Side-chain changes in a minibinder against an ISNCY family transposase

We start with an 81-residue minibinder that lays two helices against a mostly helical, hydrophobic patch on its target, an ISNCY family transposase from Bacteroidota. Every structure and binding outcome here is a prediction, with no experimental measurement behind it.

The target, possibly one domain of the protein: MAKVVFKNQTGNCPELFPVNIFDKIPENHPVRLVDTVVNSLDISDIIKEYKGGGTSAYHPRMMIKVLFYSYLSNVYSCRKIAKALHENIHFMFISGNSTPDFRTINDFRGKILKDSIKTLFAEVVKMLVEMG

The starting design: HLSEEEKEAIEAIMRVLRPMIADSERQFQRYSAELEIVRAKMGDSPDLKKLAKELEPLFMKSLIAFAISVMLYYYYHHRLQ

Structure prediction before any mutation:
Amino acid sequence: MAKVVFKNQTGNCPELFPVNIFDKIPENHPVRLVDTVVNSLDISDIIKEYKGGGTSAYHPRMMIKVLFYSYLSNVYSCRKIAKALHENIHFMFISGNSTPDFRTINDFRGKILKDSIKTLFAEVVKMLVEMG
Amino acid sequence: HLSEEEKEAIEAIMRVLRPMIADSERQFQRYSAELEIVRAKMGDSPDLKKLAKELEPLFMKSLIAFAISVMLYYYYHHRLQ
């Protein structure tokens, strides 16, 4: 009869060696694809839409990443998105550990849906044309 | 450095991506136009507000699909170089 062997218990202790929990996300996970896609977009025209002198804003590139991943994941409620930023490793990865609240997410979503979507579409078209 | 099998696999992927690019572009244009019409007429109409809420995810998903498909096509095109 084989002896019972348990896996080690580690608990919530700090690691002795550096560990980046984002390294545990598979290379083929959709969240990494969204990160790469949004990093490739030229969003300079969207950044120009931001007025100086307002309250500090989250960077629009990060906010676009969060929105893209949330829509891809079928998470549409801004409250659920904000909650996921605190609890879900993929949302933490895509946001770089930023945690905008639901009001901030909603305001940005409204702005980008109204003012910036055609600009993003045009940047993707430019990428396609540059191939050919 | 690519084998003939690898080149053929990449070319097969790119053939699937081409219609995906076209379809997502078409859907984006369609939902963009539909949203513009709904928003122009919307006012306080509960029915049109509901329709706008239903169209917004489709509009966003079409943009995301287009961006992903184009970026993957670009990536694989460069691997064949």
């Amino acid at each position: 009869m084989a002896k019972v062997v348990f896996k080690n218990q580690t608990g919530n202790c700090p690691e002795l060696f550096p560990v980046n929990i984002f390294d545990k996300i598979p290379e083929n996970h959709p969240v990494r694809l969204v990160d790469t896609v949004v990093n490739s977009l030229d969003i300079s025209d969207i950044i120009k839409e931001y007025k100086g002198g307002g309250t500090s804003a989250y960077h629009p590139r990060m906010m676009i990443k969060v929105l893209f991943y949330s829509y891809l994941s079928n998470v549409y409620s801004c409250r659920k998105i904000a909650k996921a930023l605190h609890e879900n490793i993929h949302f933490m990865f895509i946001s770089g550990n930023s945690t905008p609240d639901f009001r901030t997410i909603n305001d940005f979503r409204g702005k980008i849906l109204k003012d910036s979507i055609k600009t993003l579409f045009a940047e993707v078209v430019k990428m396609l044309v540059e191939m050919g | 450095h690519l084998s003939e099998e690898e080149k053929e696999a990449i070319e097969a992927i790119m053939r699937v991506l081409r219609p995906m690019i076209a379809d997502s572009e078409r859907q984006f244009q369609r939902y963009s136009a539909e949203l513009e019409i709904v928003r122009a007429k919307m006012g306080d109409s509960p029915d049109l507000k509901k329709l706008a809420k239903e169209l917004e995810p489709l509009f966003m998903k079409s943009l995301i699909a287009f961006a992903i498909s184009v970026m993957l096509y670009y990536y694989y095109h460069h691997r064949l170089q």

The binder's second helix makes most of the contact, from E56 to H77, while its first helix reaches target K118, F121 and L128. Each variant is built on the best design so far, which we call the current lead.

Benchmarked against the starting design, the L63->Q variant ranks lower for predicted binding. Binder L63 nestles among target F68, I117, L120 and F121. Glutamine cannot be placed reliably, but a polar amide would likely shed water here without finding a hydrogen-bond partner.

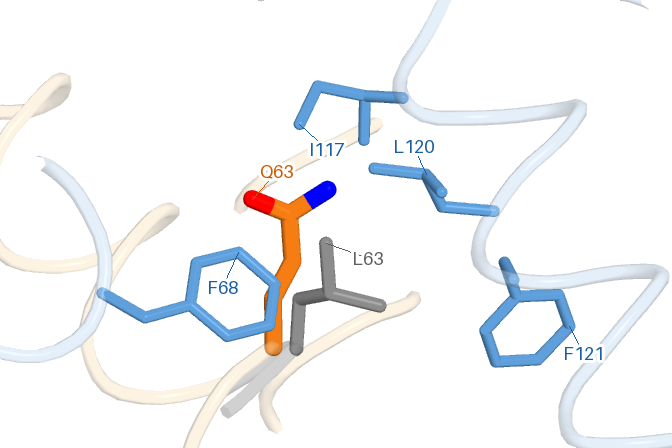
L63->Q is overlaid on the earlier pose, with the old side chain gray, the new one orange, and target F68, I117, L120 and F121 blue. These views use one predicted model apiece and draw its polar contacts as dashes; the description keeps to bonds found in a majority of the models.

The F66->I variant's predicted affinity drops sharply. The binder's ring lies against target F121, V124 and V125. The variant's pose is uncertain, though a smaller, branched isoleucine probably cannot cover the same surface.

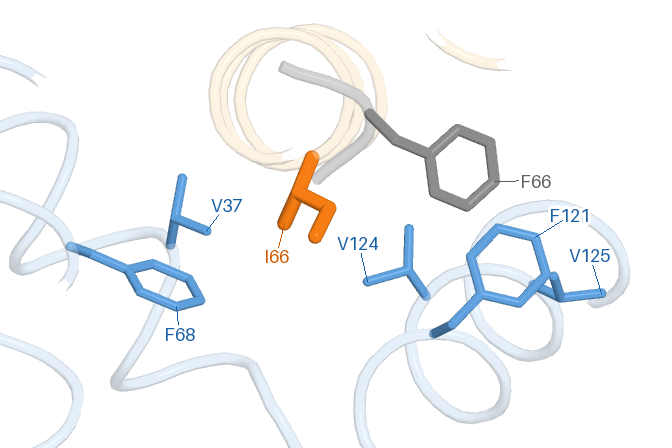
F66->I is overlaid on the earlier pose, near target F121, V124 and V125.

Against the target, V70->D is predicted to perform far worse than the current lead. Binder V70 touches target V124 and L128. No dependable pose emerges for aspartate, and burying a charge against these hydrocarbons is the likely cost.

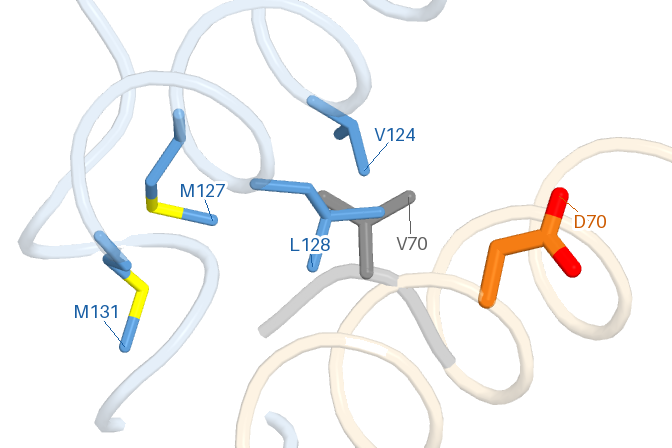
V70->D is shown with target V124, M127, L128 and M131.

Here is the call for I21->L: predicted binding is far down. On the first helix, binder I21 meets target L128. Leucine is the same size but branches differently, so shape may matter, though its placement is too uncertain to tell us how.

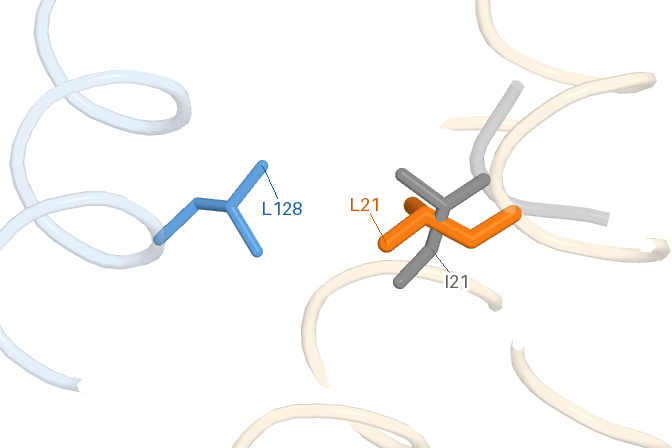
I21->L is overlaid on the earlier pose, beside target L128.

Compared with the current lead, P57->M ranks lower for predicted binding. Binder P57 rests against target Y71 and Y76. Methionine yields no trustworthy pose; perhaps the compact proline ring suits these aromatic neighbors better than a flexible chain does.

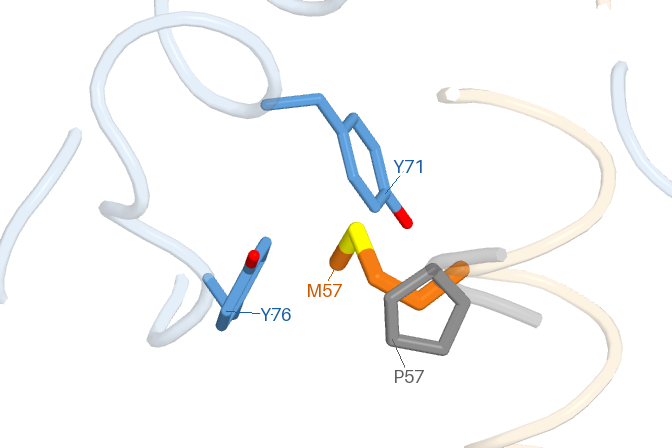
P57->M is overlaid on the earlier pose, beside target Y71 and Y76.

With F59->L, computed affinity rises greatly. Leucine touches target I117, as phenylalanine did, while binder M60 loses its contact with that residue. The smaller side chain may fit more comfortably, but the contacts do not explain so large a gain. We carry L59 forward.

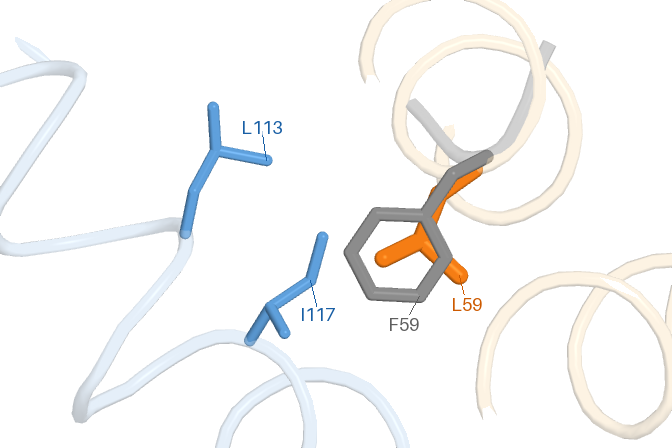
F59->L is shown with target L113 and I117.

The F28->M variant is expected to perform far worse than this new lead. In the lead, binder F28 reaches from the first helix to target I117 and F121. Methionine has no reliable placement, and the result suggests that being hydrophobic is not enough here.

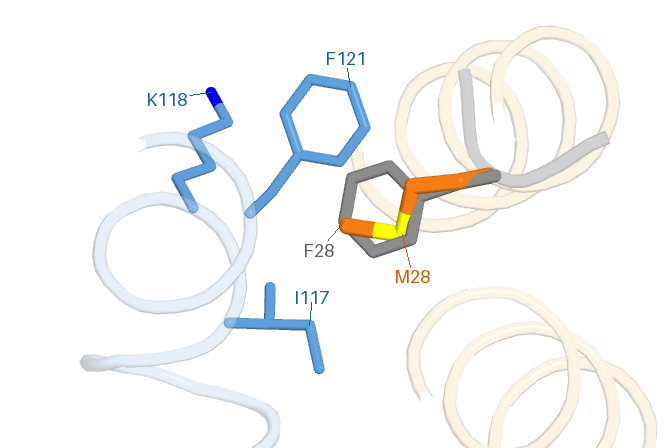
F28->M is shown with target I117, K118 and F121.

For F28->Q, the prediction is that binding falls steeply. Glutamine's position relative to target I117 and F121 is also uncertain. Both replacements are flexible and lack a ring, so this spot probably favors a broad, rigid aromatic face.

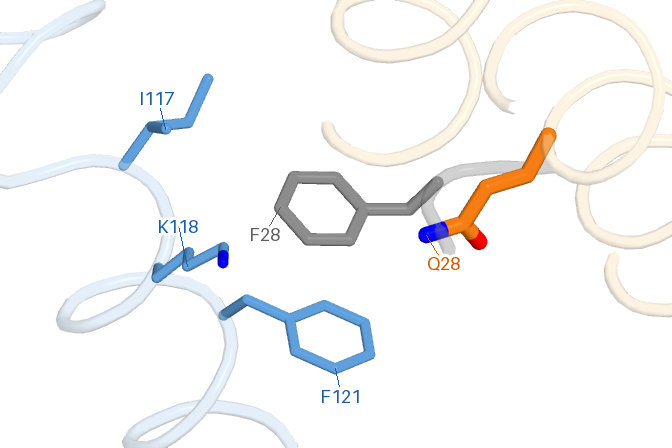
F28->Q is overlaid on the earlier pose, near target I117, K118 and F121.

Set against the current lead, I21->W ranks far lower for modelled binding. Tryptophan still touches target L128; elsewhere, binder M60 regains target I117 and binder V70 loses target M127. With leucine also faring badly, isoleucine's particular shape may help the helices sit together.

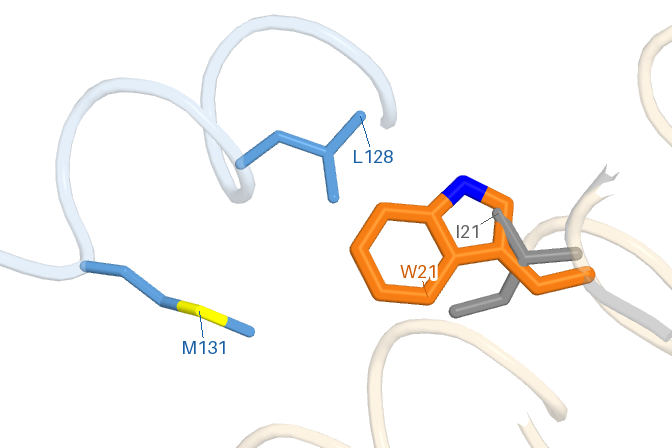
I21->W is shown with target L128 and M131.

The Y74->I variant's predicted affinity increases. Late in the second helix, the lead's tyrosine touches only target M131, whereas isoleucine engages both M127 and M131. A compact aliphatic group may nest better between these methionines, even though binder I21 loses target L128 and binder V70 loses target M127. I74 joins L59 in the current lead.

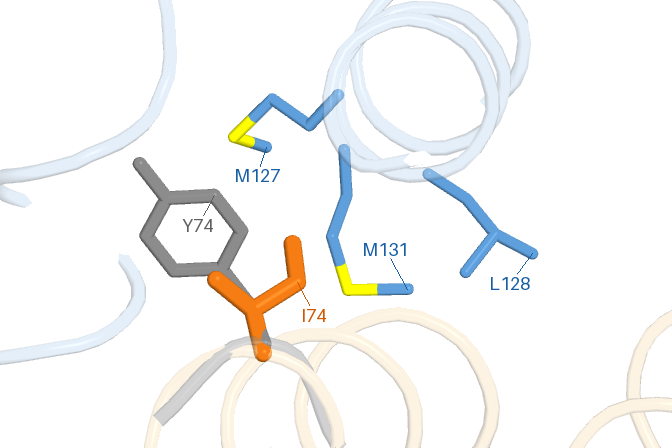
Y74->I is shown with target M127, L128 and M131.

A67->I is predicted to perform on par with the current lead. Binder A67 only grazes target V37, F68 and V124, while isoleucine presses against L41, F68 and V124. Binder I64 gains target Y71 and L72, but binder L63 loses target F68 and binder I68 loses target L33. These shifts may cancel, and alanine stays.

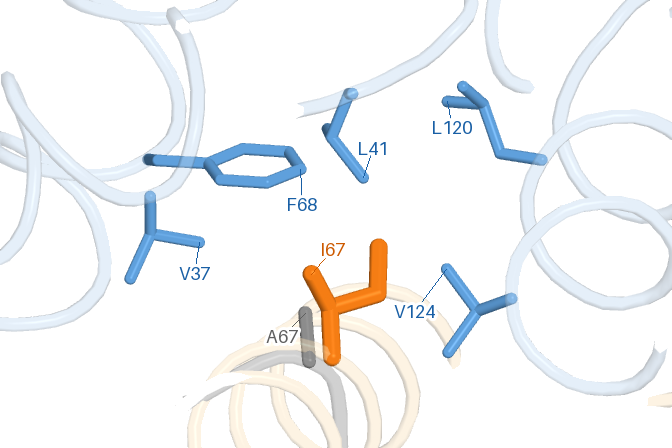
A67->I is shown with target V37, L41, F68 and V124.

The call for E36->R is that predicted binding is flat. Binder E36 forms a salt bridge with target K118, and arginine finds no lasting partner. The bridge apparently adds little, as is common when water competes for charges. We keep glutamate.

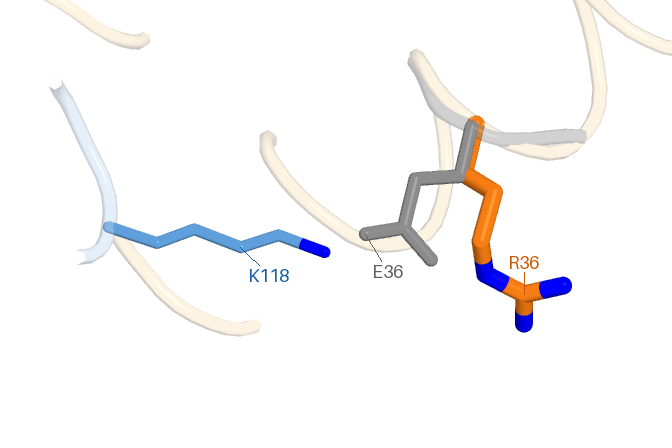
E36->R is shown with target K118.

Next to the current lead, A67->L ranks about equally for computed binding. Leucine reaches target V37, L41, F68 and V124, and binder M60 gains target F68, but binder I68 loses target L33 and L72. Filling this space again seems to trade contacts, so alanine remains.

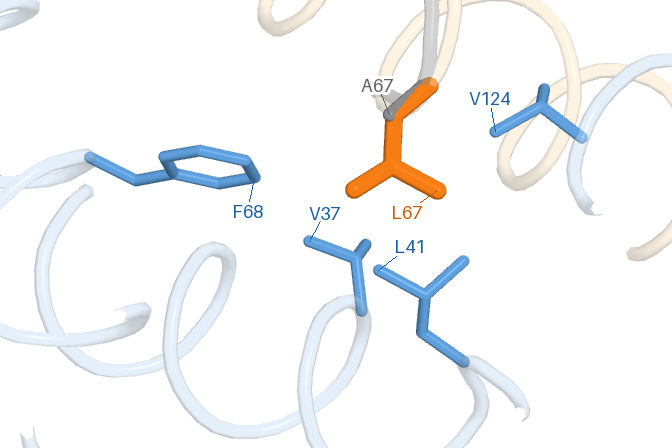
A67->L is shown with target V37, L41, F68 and V124.

With I64->S, expected affinity decreases greatly. Binder I64 leans on target F68; serine touches target F68 and L72, and binder M60 gains target L67. However, binder K61 loses its packing against target Y71 and Y76 and its hydrogen bond to Y76. Isoleucine's hydrophobic bulk may support that neighboring arrangement.

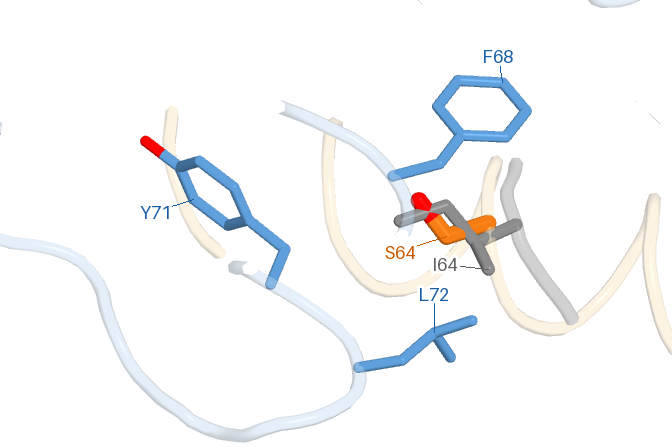
I64->S is shown with target F68, Y71 and L72.

The M60->G variant is modelled as performing far worse than the current lead. Binder M60 spans target Y71 and L113, while glycine scarcely reaches that tyrosine. Losing the side chain probably leaves a hollow, and glycine may also loosen the helix.

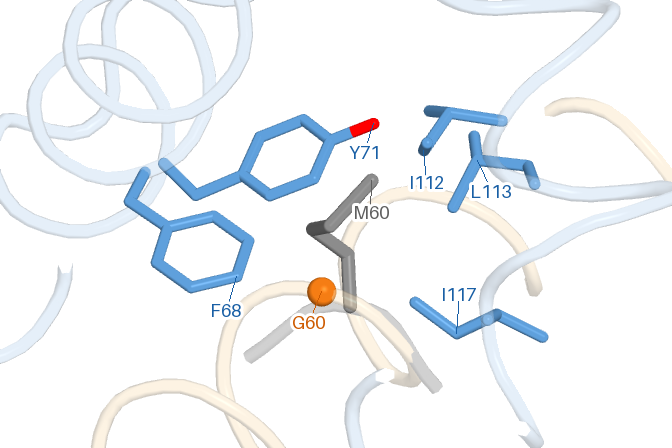
M60->G is shown with target F68, Y71, L113 and I117.

For binder M71->Y, predicted binding is up. In the current lead, methionine touches only target V37, whereas tyrosine lies along T36, V37 and S40. A ring tipped with a hydroxyl plausibly suits this partly polar stretch of helix. We carry it forward with L59 and I74.

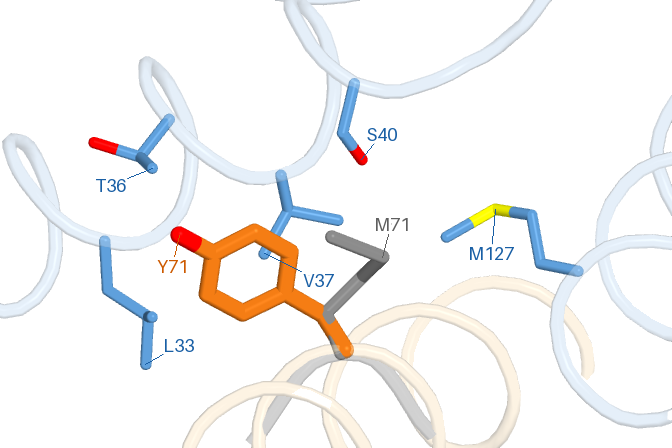
Binder M71->Y is shown with target T36, V37 and S40.

Benchmarked against this lead, M60->L ranks about the same for predicted binding. Leucine keeps target Y71 but loses L113, and binder R39 loses its hydrogen bond to the target L113 backbone. Given the glycine result, hydrophobic bulk seems to matter more than its exact form. Methionine stays.

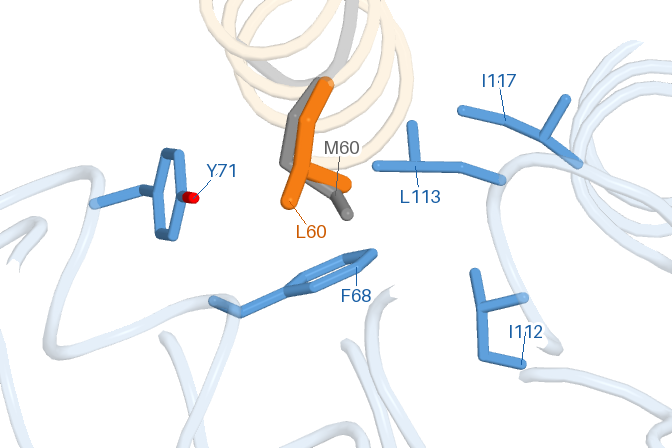
M60->L is shown with target F68, Y71, L113 and I117.

With the reversal I74->Y, computed affinity decreases. Tyrosine keeps target M131 but gives up M127, and binder H77 loses target M131, although binder I21 regains target L128. This supports the idea that position 74 benefits from engaging both methionines, and we keep isoleucine.

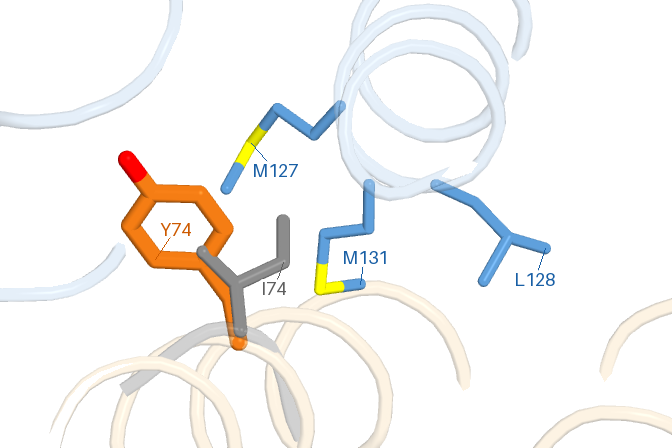
I74->Y is shown with target M127, L128 and M131.

Against the target, R39->I is predicted to perform about as well as the current lead. Binder R39 donates a hydrogen bond to the backbone of target L113, while isoleucine makes no persistent contact. That bond appears dispensable, and the lead is unchanged.

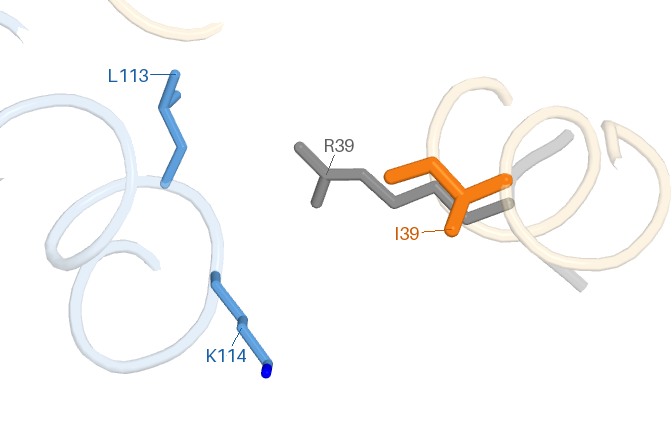
R39->I is shown with target L113 and K114.

The best design overall carries F59->L/M71->Y/Y74->I. It ranks far above the start for predicted binding, and its interface is modelled with confidence.

Its sequence: HLSEEEKEAIEAIMRVLRPMIADSERQFQRYSAELEIVRAKMGDSPDLKKLAKELEPLLMKSLIAFAISVYLYIYYHHRLQ

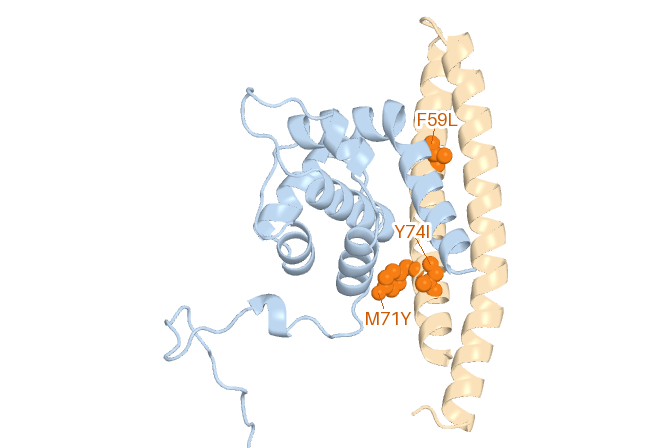
The final complex shows the target in pale blue and the binder in pale orange, with side chains that differ from the start as orange spheres.

So what does this target want from a binder? The predictions favor a closely fitted hydrophobic face on the second helix, with binder L63, I64, F66 and V70 covering the patch around target F68, F121, V124 and L128. Beside target Y71, they favor binder P57 and either methionine or leucine at position 60. From the first helix, they favor an aromatic F28 against target I117 and F121, and isoleucine at position 21, although that residue's target contact does not persist in the final design.

Around this core, the predictions prefer leucine at binder position 59 against target I117, tyrosine at 71 along target T36, V37 and S40, and isoleucine at 74 against target M127 and M131. They are largely indifferent to extra bulk at binder position 67, or to losing the polar contact of either E36 or R39. What they advise against is putting polar or charged groups into the hydrophobic face, stripping away the side chain at 60, or trading the rings at 28 and 66 for smaller nonaromatic side chains.